# Side-chain changes in an antibody against a STAS domain protein

The target was the STAS domain-containing protein from Nitrincola: MSKAEAGIQVIPVAGDLLFSTVVEKRAALLSQIKQFQGPCQLDFSAVGRVDSSALSLWFCCERLALAKGIELTAINTPEDLLAIARLVGVEENLH

The starting antibody Fv, numbered sequentially along each chain, was: VH: EVQLVESGGGLVQPGGSLRLSCAASEFTFSSFSMSWVRQAPGKGLEWVSVINTSGRTFYADSVKGRFTISRDNSKNTLYLQMNSLRAEDTGVYYCARDFHGVLNYWGQGTLVTVSS VL: DIQMTQSPSSLSASVGDRVTITCQASQDIWDDLNWYQQKPGKAPKLLIFDVSELHTGVPSRFSASGSGTDFTFTISSLQPEDIATYYCHQSYSLPTTFGQGTRLEIK

Structure prediction before any mutation:
């Protein structure tokens, strides 16, 4: 059964997640999460380079999801993002 | 809903010690960072310390080396060990549930008075 | 450390008035700005996080906006139960810091 058939919204994240690019991507992701009122997955398979702002992006999405009662998960998380999350002790959140 | 209840405050002389506790319920305690925030009488809010889900700790410079934050996830309890207390540590101490820096639920606070 | 400066420090307004409080950060904090309400004798309570997102159960008369260093908090129609001190808070970097507070009273 596909994720969409089970009522799960898969939201693609693409391109570089860097200090210079994350603000626009954040606004778009938050809007998509708000519009879909069931479980969401962020799909990172098409993400390129990341820096620590990628983790900040993830945290913003998580705070919104918590406030709205939406289940949010990450799939295909880049190893570089997992490494950054590991440094601050939040790697488990990115699964 | 989310409940946080602080205890352990009281009157102590300068140089003394106190241990504060915060009993948490109605949420998965181990999934959130936890912070202490204090408020001197008639004054504003001052962040004191945070412990994250992996057990890493961070402190305000004013308390570093004197205060120790800890948690026991099996007891759903947050702690603040306060040593070498000073008059300027006087205030109400709140525990707060911390989700990536946002303090989304707060306890009622416990009063600490440091006075000779 | 990032200093947060609120204006005004206090104000009086009538029930039904539009109330505006501003908060300025000493450096760019992006959208990591939150607002708390503290009623007399009570603990603080989160109202708004990430600049403009209402926390669960917060009435829609509360709103906020801004980015970077300049942020604004608004009560569209003041109610008697809104008497409190309001704090802005940056969660961009440790130590996280609060504004000095704005005390709101009824005329």

All structures and binding outcomes described here were computed rather than measured.

## Mutant 1

The thing to know about heavy R97->K with light W30->R is that it greatly weakened the predicted interaction. Light W30 had rested against target F19 and V23, while heavy R97 had only grazed target L66. The mutant could not be placed reliably, possibly because a charged arginine suited that nonpolar patch poorly.

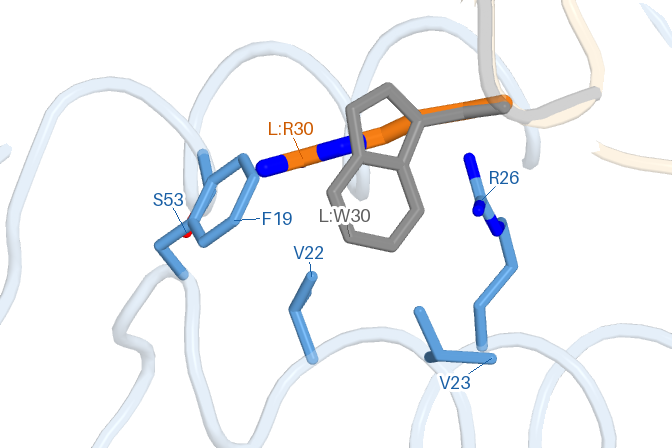
Light W30->R is overlaid on the earlier pose near target F19, V23 and R26, with the old side chain gray, the new one orange and target residues blue. Dashes in these pictures mark polar contacts in a single prediction; the text counts only contacts that most of the models share.

## Mutant 2

For heavy F32->Y with light F49->P, the predicted effect on binding was strongly unfavorable. Heavy F32 had touched target L66, and light F49 had covered target R63, L64 and A67. No dependable complex emerged. Proline removed a ring and may have distorted the framework, though the tyrosine could also have contributed.

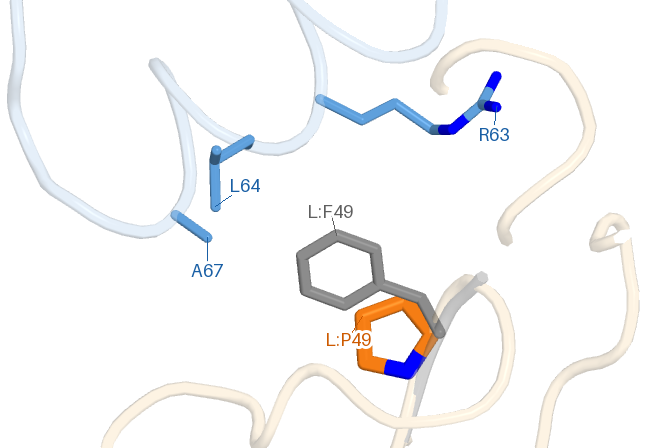
Light F49->P is overlaid on the earlier pose beside target R63, L64 and A67.

## Mutant 3

With heavy F99->L and heavy V102->I, affinity was estimated to be far below that of the starting design. Both original residues had leaned on target R63, with heavy F99 also reaching target E62 and L66. The replacements preserved nonpolar character, and without a trustworthy pose the loss went unexplained.

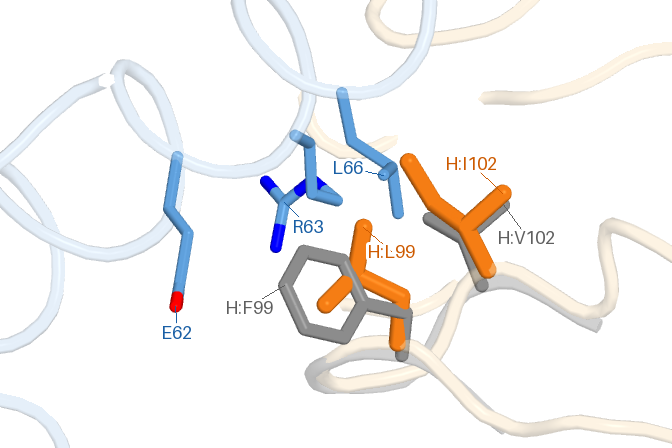
Heavy F99->L and V102->I are shown with target E62, R63 and L66.

## Mutant 4

What heavy F99->V and light W30->F did to predicted binding was strengthen it. Heavy V99 kept target R63 and L66 but gave up E62, while light F30 kept target F19 but gave up V23. Heavy H100 also stopped packing against target R63. Lost contacts did not explain the gain, though smaller nonpolar groups may have fitted more easily. Both changes were carried forward.

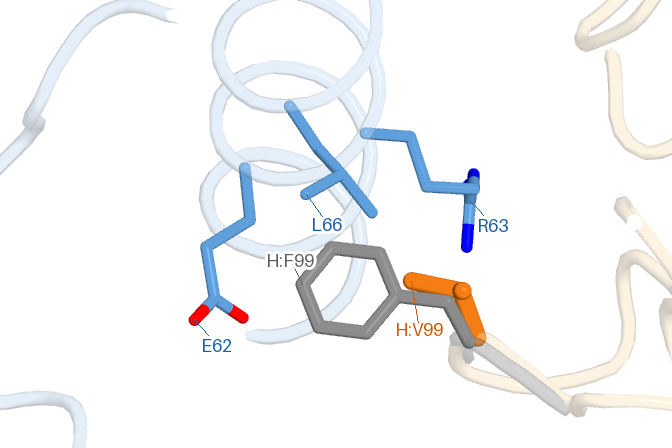
Heavy F99->V is shown with target E62, R63 and L66.

## Mutant 5

The outcome of light D31->N with light D50->W was a large loss in modelled engagement. The aspartates had formed salt bridges with target R26 and R63, respectively. The mutant had no convincing pose, perhaps because light position 50 both lost its charge and acquired a bulky ring.

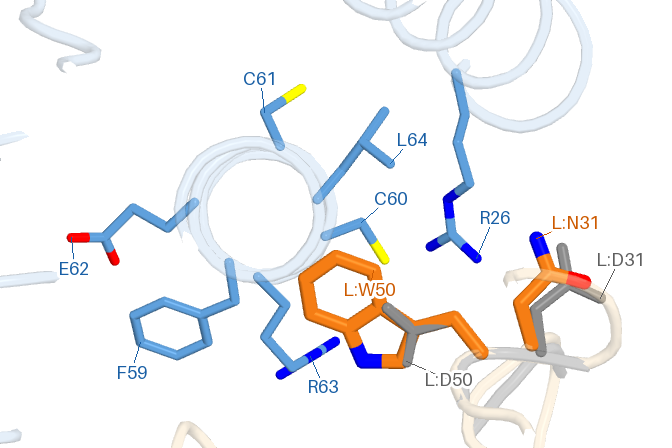
Light D50->W and D31->N are overlaid on the earlier pose near target R26, C60 and R63.

## Mutant 6

Heavy R56->K with light D31->W strengthened the predicted interaction. Light position 31 traded its salt bridge to target R26 for broad packing against target V22, V23, R26, S56, L57 and C60. This largely uncharged surface plausibly suited an indole ring better than a carboxylate.

Heavy K56 preserved the hydrogen bond to the target L87 backbone and the contact with target V88, and both it and heavy S54 now touched target G89. Light F30 reached target V23, and light D32 formed a salt bridge with target R63. Both changes were kept.

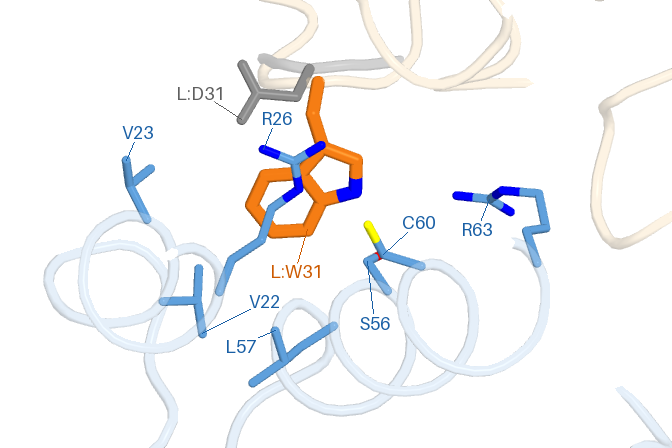
Light D31->W is shown among target V22, V23, R26, S56, L57 and C60.

## Mutant 7

The computed effect of heavy V102->A with light D50->N was very unfavorable. Heavy A102 scarcely reached target R63, against which the valine had rested. Light N50 hydrogen-bonded to target R63 and the backbones of R26 and C60, but the salt bridge was gone, and neutral bonds may have been a poor substitute. The antibody also shifted, detaching heavy N52 and S54 from target V88 and G89.

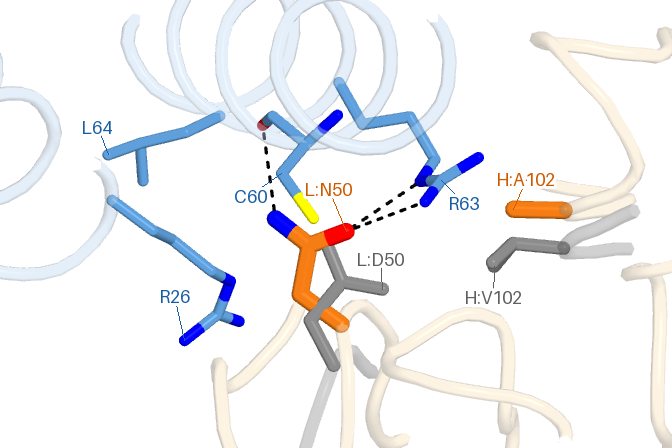
Light D50->N and heavy V102->A are shown with target R26, C60 and R63.

## Mutant 8

The mutant carrying heavy R97->T and light W31->V had an estimated affinity far below that of the best design so far. Of the tryptophan's partners, light V31 retained only target R26, suggesting that valine was too small to span the patch. Heavy T97 lost a marginal contact with target L66, and heavy N52 and S54 lost their bonds to the target backbone. New contacts from light F30 and heavy V99 did not compensate.

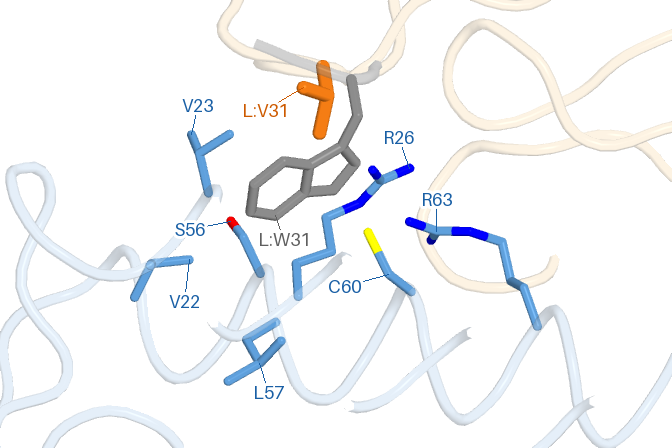
Light W31->V is shown among target V22, V23, R26, S56, L57 and C60.

## Mutant 9

What heavy H100->I and light Y92->K did to predicted binding was weaken it sharply. Heavy I100 still touched target F59 and kept the backbone hydrogen bond with target R63, but could not reproduce histidine's bond to target E62. Light K92 lost a faint contact with target F19. The pose moved, and heavy N52 and S54 released the target backbone, so the missing histidine bond was only one possible cause.

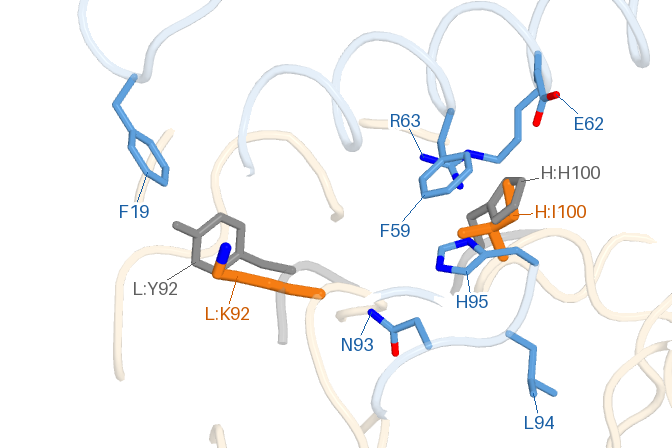
Heavy H100->I and light Y92->K are shown with target F19, F59, E62 and R63.

## Mutant 10

The outcome of heavy S33->G with light D32->E was an improvement in modelled engagement. Heavy position 33 had no lasting target contact before or after. Light E32 only brushed target S56 and R63, giving up the aspartate's salt bridge, and light D50 lost its packing against target R63 while keeping the charge pair. These contacts did not account for the gain. Both changes were carried forward.

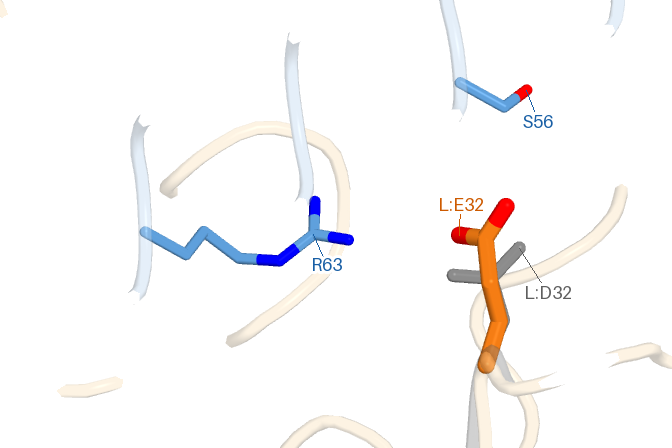
Light D32->E is shown with target S56 and R63.

## Mutant 11

The main point about light F49->W with light D50->G is that it greatly weakened the predicted interaction. Light W49 kept target R63 and L64 but missed A67, whose backbone also lost its bond to light T56. Glycine surrendered the contact with target C60 and the salt bridge to target R63. Light E32 paired with that arginine instead, apparently without making up the difference.

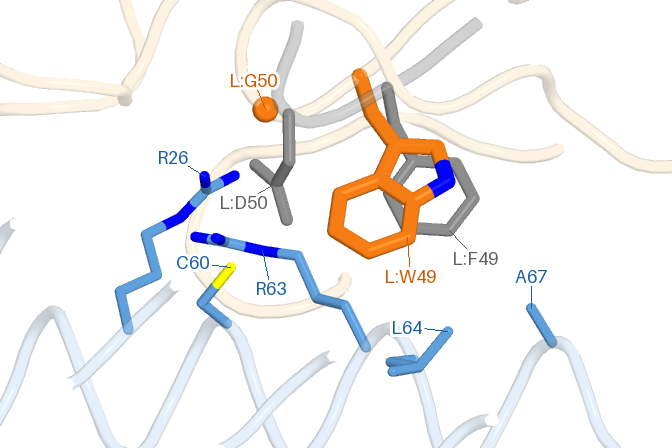
Light F49->W and D50->G are shown with target C60, R63, L64 and A67.

## Mutant 12

For heavy G33->L with light W31->D, the expected effect on binding was strongly unfavorable. Heavy L33, like the glycine, found no stable partner on the target. Light D31 restored the salt bridge to target R26 but abandoned the rest of the tryptophan's patch, and light F30 lost target V23. Broad coverage seemed more valuable here than charge pairing, although the leucine may have had its own cost.

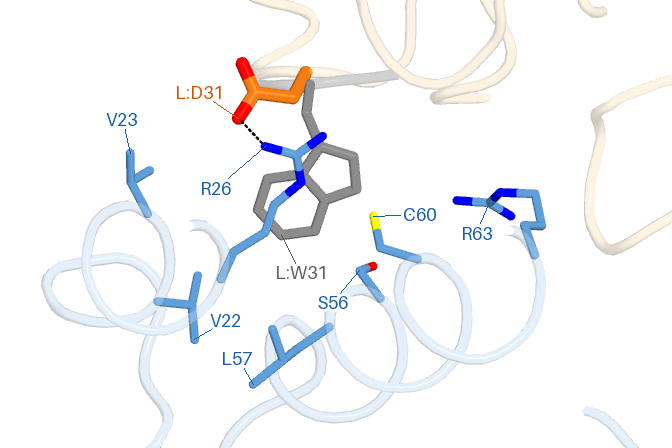
Light W31->D is shown among target V22, V23, R26, S56, L57 and C60.

## Mutant 13

With heavy N52->S and light F49->Y, affinity was estimated to be much lower than that of the best design so far. The shorter heavy S52 lost the hydrogen bond to the target V88 backbone, and heavy S54 left target G89. Light Y49 retained target R63 but lost L64 and A67, perhaps because its hydroxyl was hard to accommodate beside those nonpolar residues.

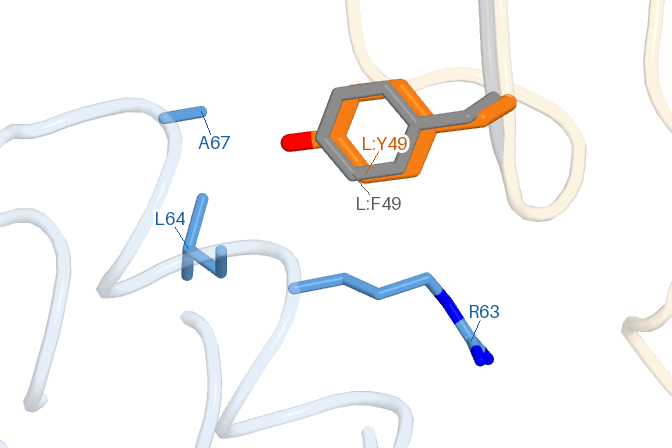
Light F49->Y is shown with target R63, L64 and A67.

## Mutant 14

What heavy F32->L and heavy V102->Y did to computed binding was weaken it severely. Heavy L32 no longer reached target L66. Heavy Y102 still lay against target R63, so its extra bulk brought no new partner, and light D50 lost target C60. Either lost packing or crowding could have been responsible.

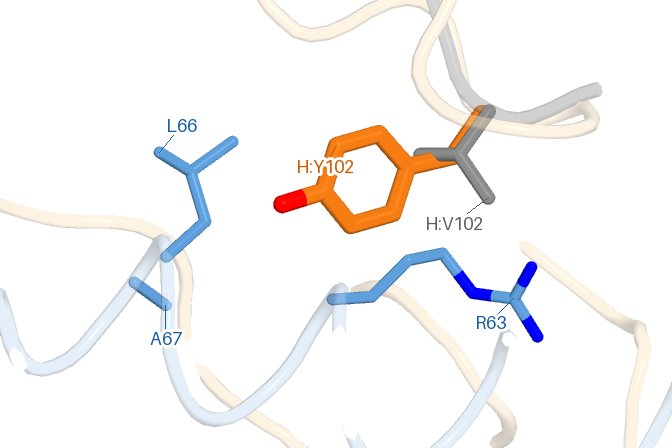
Heavy V102->Y is shown with target R63, L66 and A67.

## Mutant 15

The outcome of heavy K56->Y with light E32->D was essentially no change in predicted engagement. Heavy Y56 bonded to the backbone of target R86 in place of L87, and lay against target V88 and G89. Light D32 regained its salt bridge to target R63. Each change may have been neutral, or the two may have offset each other. Neither was kept.

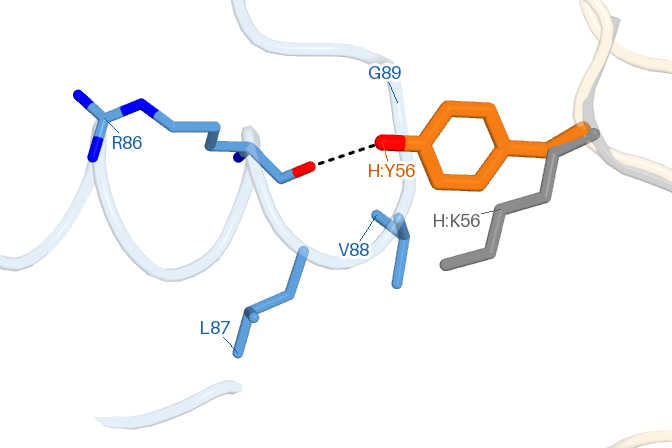
Heavy K56->Y is shown with target R86, L87, V88 and G89.

## Mutant 16

Light W31->V with light E53->Y greatly weakened the modelled interaction. Valine again held only target R26, while light F30 moved from target F19 to V22. Light Y53 exchanged a salt bridge with target K34 for packing on target L30 and L64. Another loss on removing the tryptophan pointed to its importance, though the missing charge pair may also have mattered.

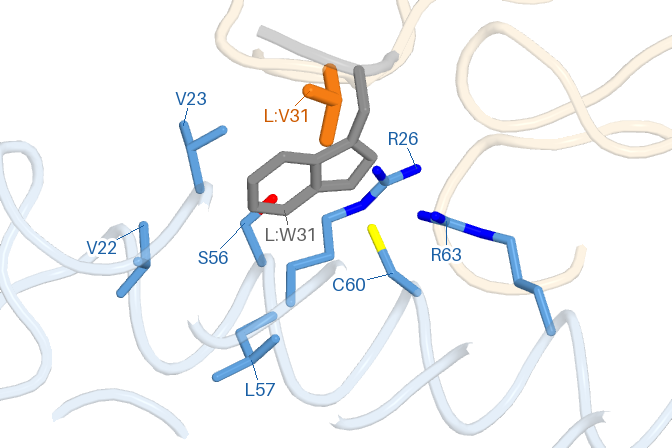
Light W31->V is shown with target V22, V23, R26, S56, L57 and C60.

## Mutant 17

The predicted effect of heavy S54->N with light D50->T was highly unfavorable. Heavy N54 swapped a hydrogen bond to the target G89 backbone for one to target E91. Light T50 kept target R26 and C60 but lost the salt bridge to R63. Light E32 again took up that pairing, which suggested that the placement of the negative charge mattered.

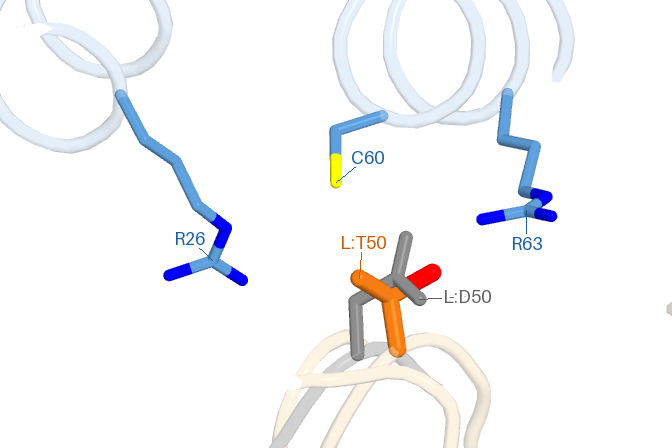
Light D50->T is shown with target R26, C60 and R63.

## What the predictions favored

Mutant 10 was the best design overall, with predicted binding far better than at the start. It combined heavy S33->G, R56->K and F99->V with light W30->F, D31->W and D32->E.

Its sequence was: VH: EVQLVESGGGLVQPGGSLRLSCAASEFTFSSFGMSWVRQAPGKGLEWVSVINTSGKTFYADSVKGRFTISRDNSKNTLYLQMNSLRAEDTGVYYCARDVHGVLNYWGQGTLVTVSS VL: DIQMTQSPSSLSASVGDRVTITCQASQDIFWELNWYQQKPGKAPKLLIFDVSELHTGVPSRFSASGSGTDFTFTISSLQPEDIATYYCHQSYSLPTTFGQGTRLEIK

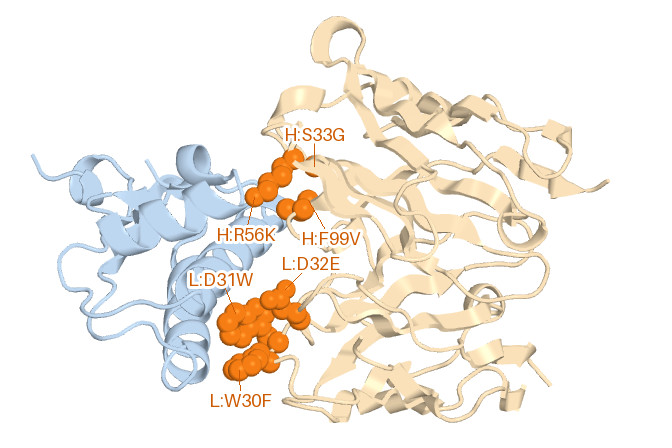
The final complex is shown with the target pale blue, the antibody pale orange and the changed side chains as orange spheres.

Because changes came in pairs, preferences at single positions remained inferences. On the light chain, the predictions favored tryptophan at 31 to span the patch around target V22, L57 and C60, and aspartate at 50 to pair with target R63. Phenylalanines at light 30 and 49 covered nonpolar surface around target F19 and L64, while light E53 paired with target K34.

On the heavy chain, they favored compact valines at 99 and 102 against target R63, phenylalanine at 32 against target L66, and a hydrogen-bonding histidine at 100 for target E62. The polar heavy N52, S54 and K56 held the target backbone from L87 to G89. Heavy G33 and light E32 were favored together for no evident structural reason.

The predictions argued against shrinking light W31, removing the charge of light D50, putting arginine at light 30 or resizing heavy V102. Even other aromatic rings at light 49 appeared only in much poorer mutants, so the modelled interface seemed to require a close match in shape as well as chemistry.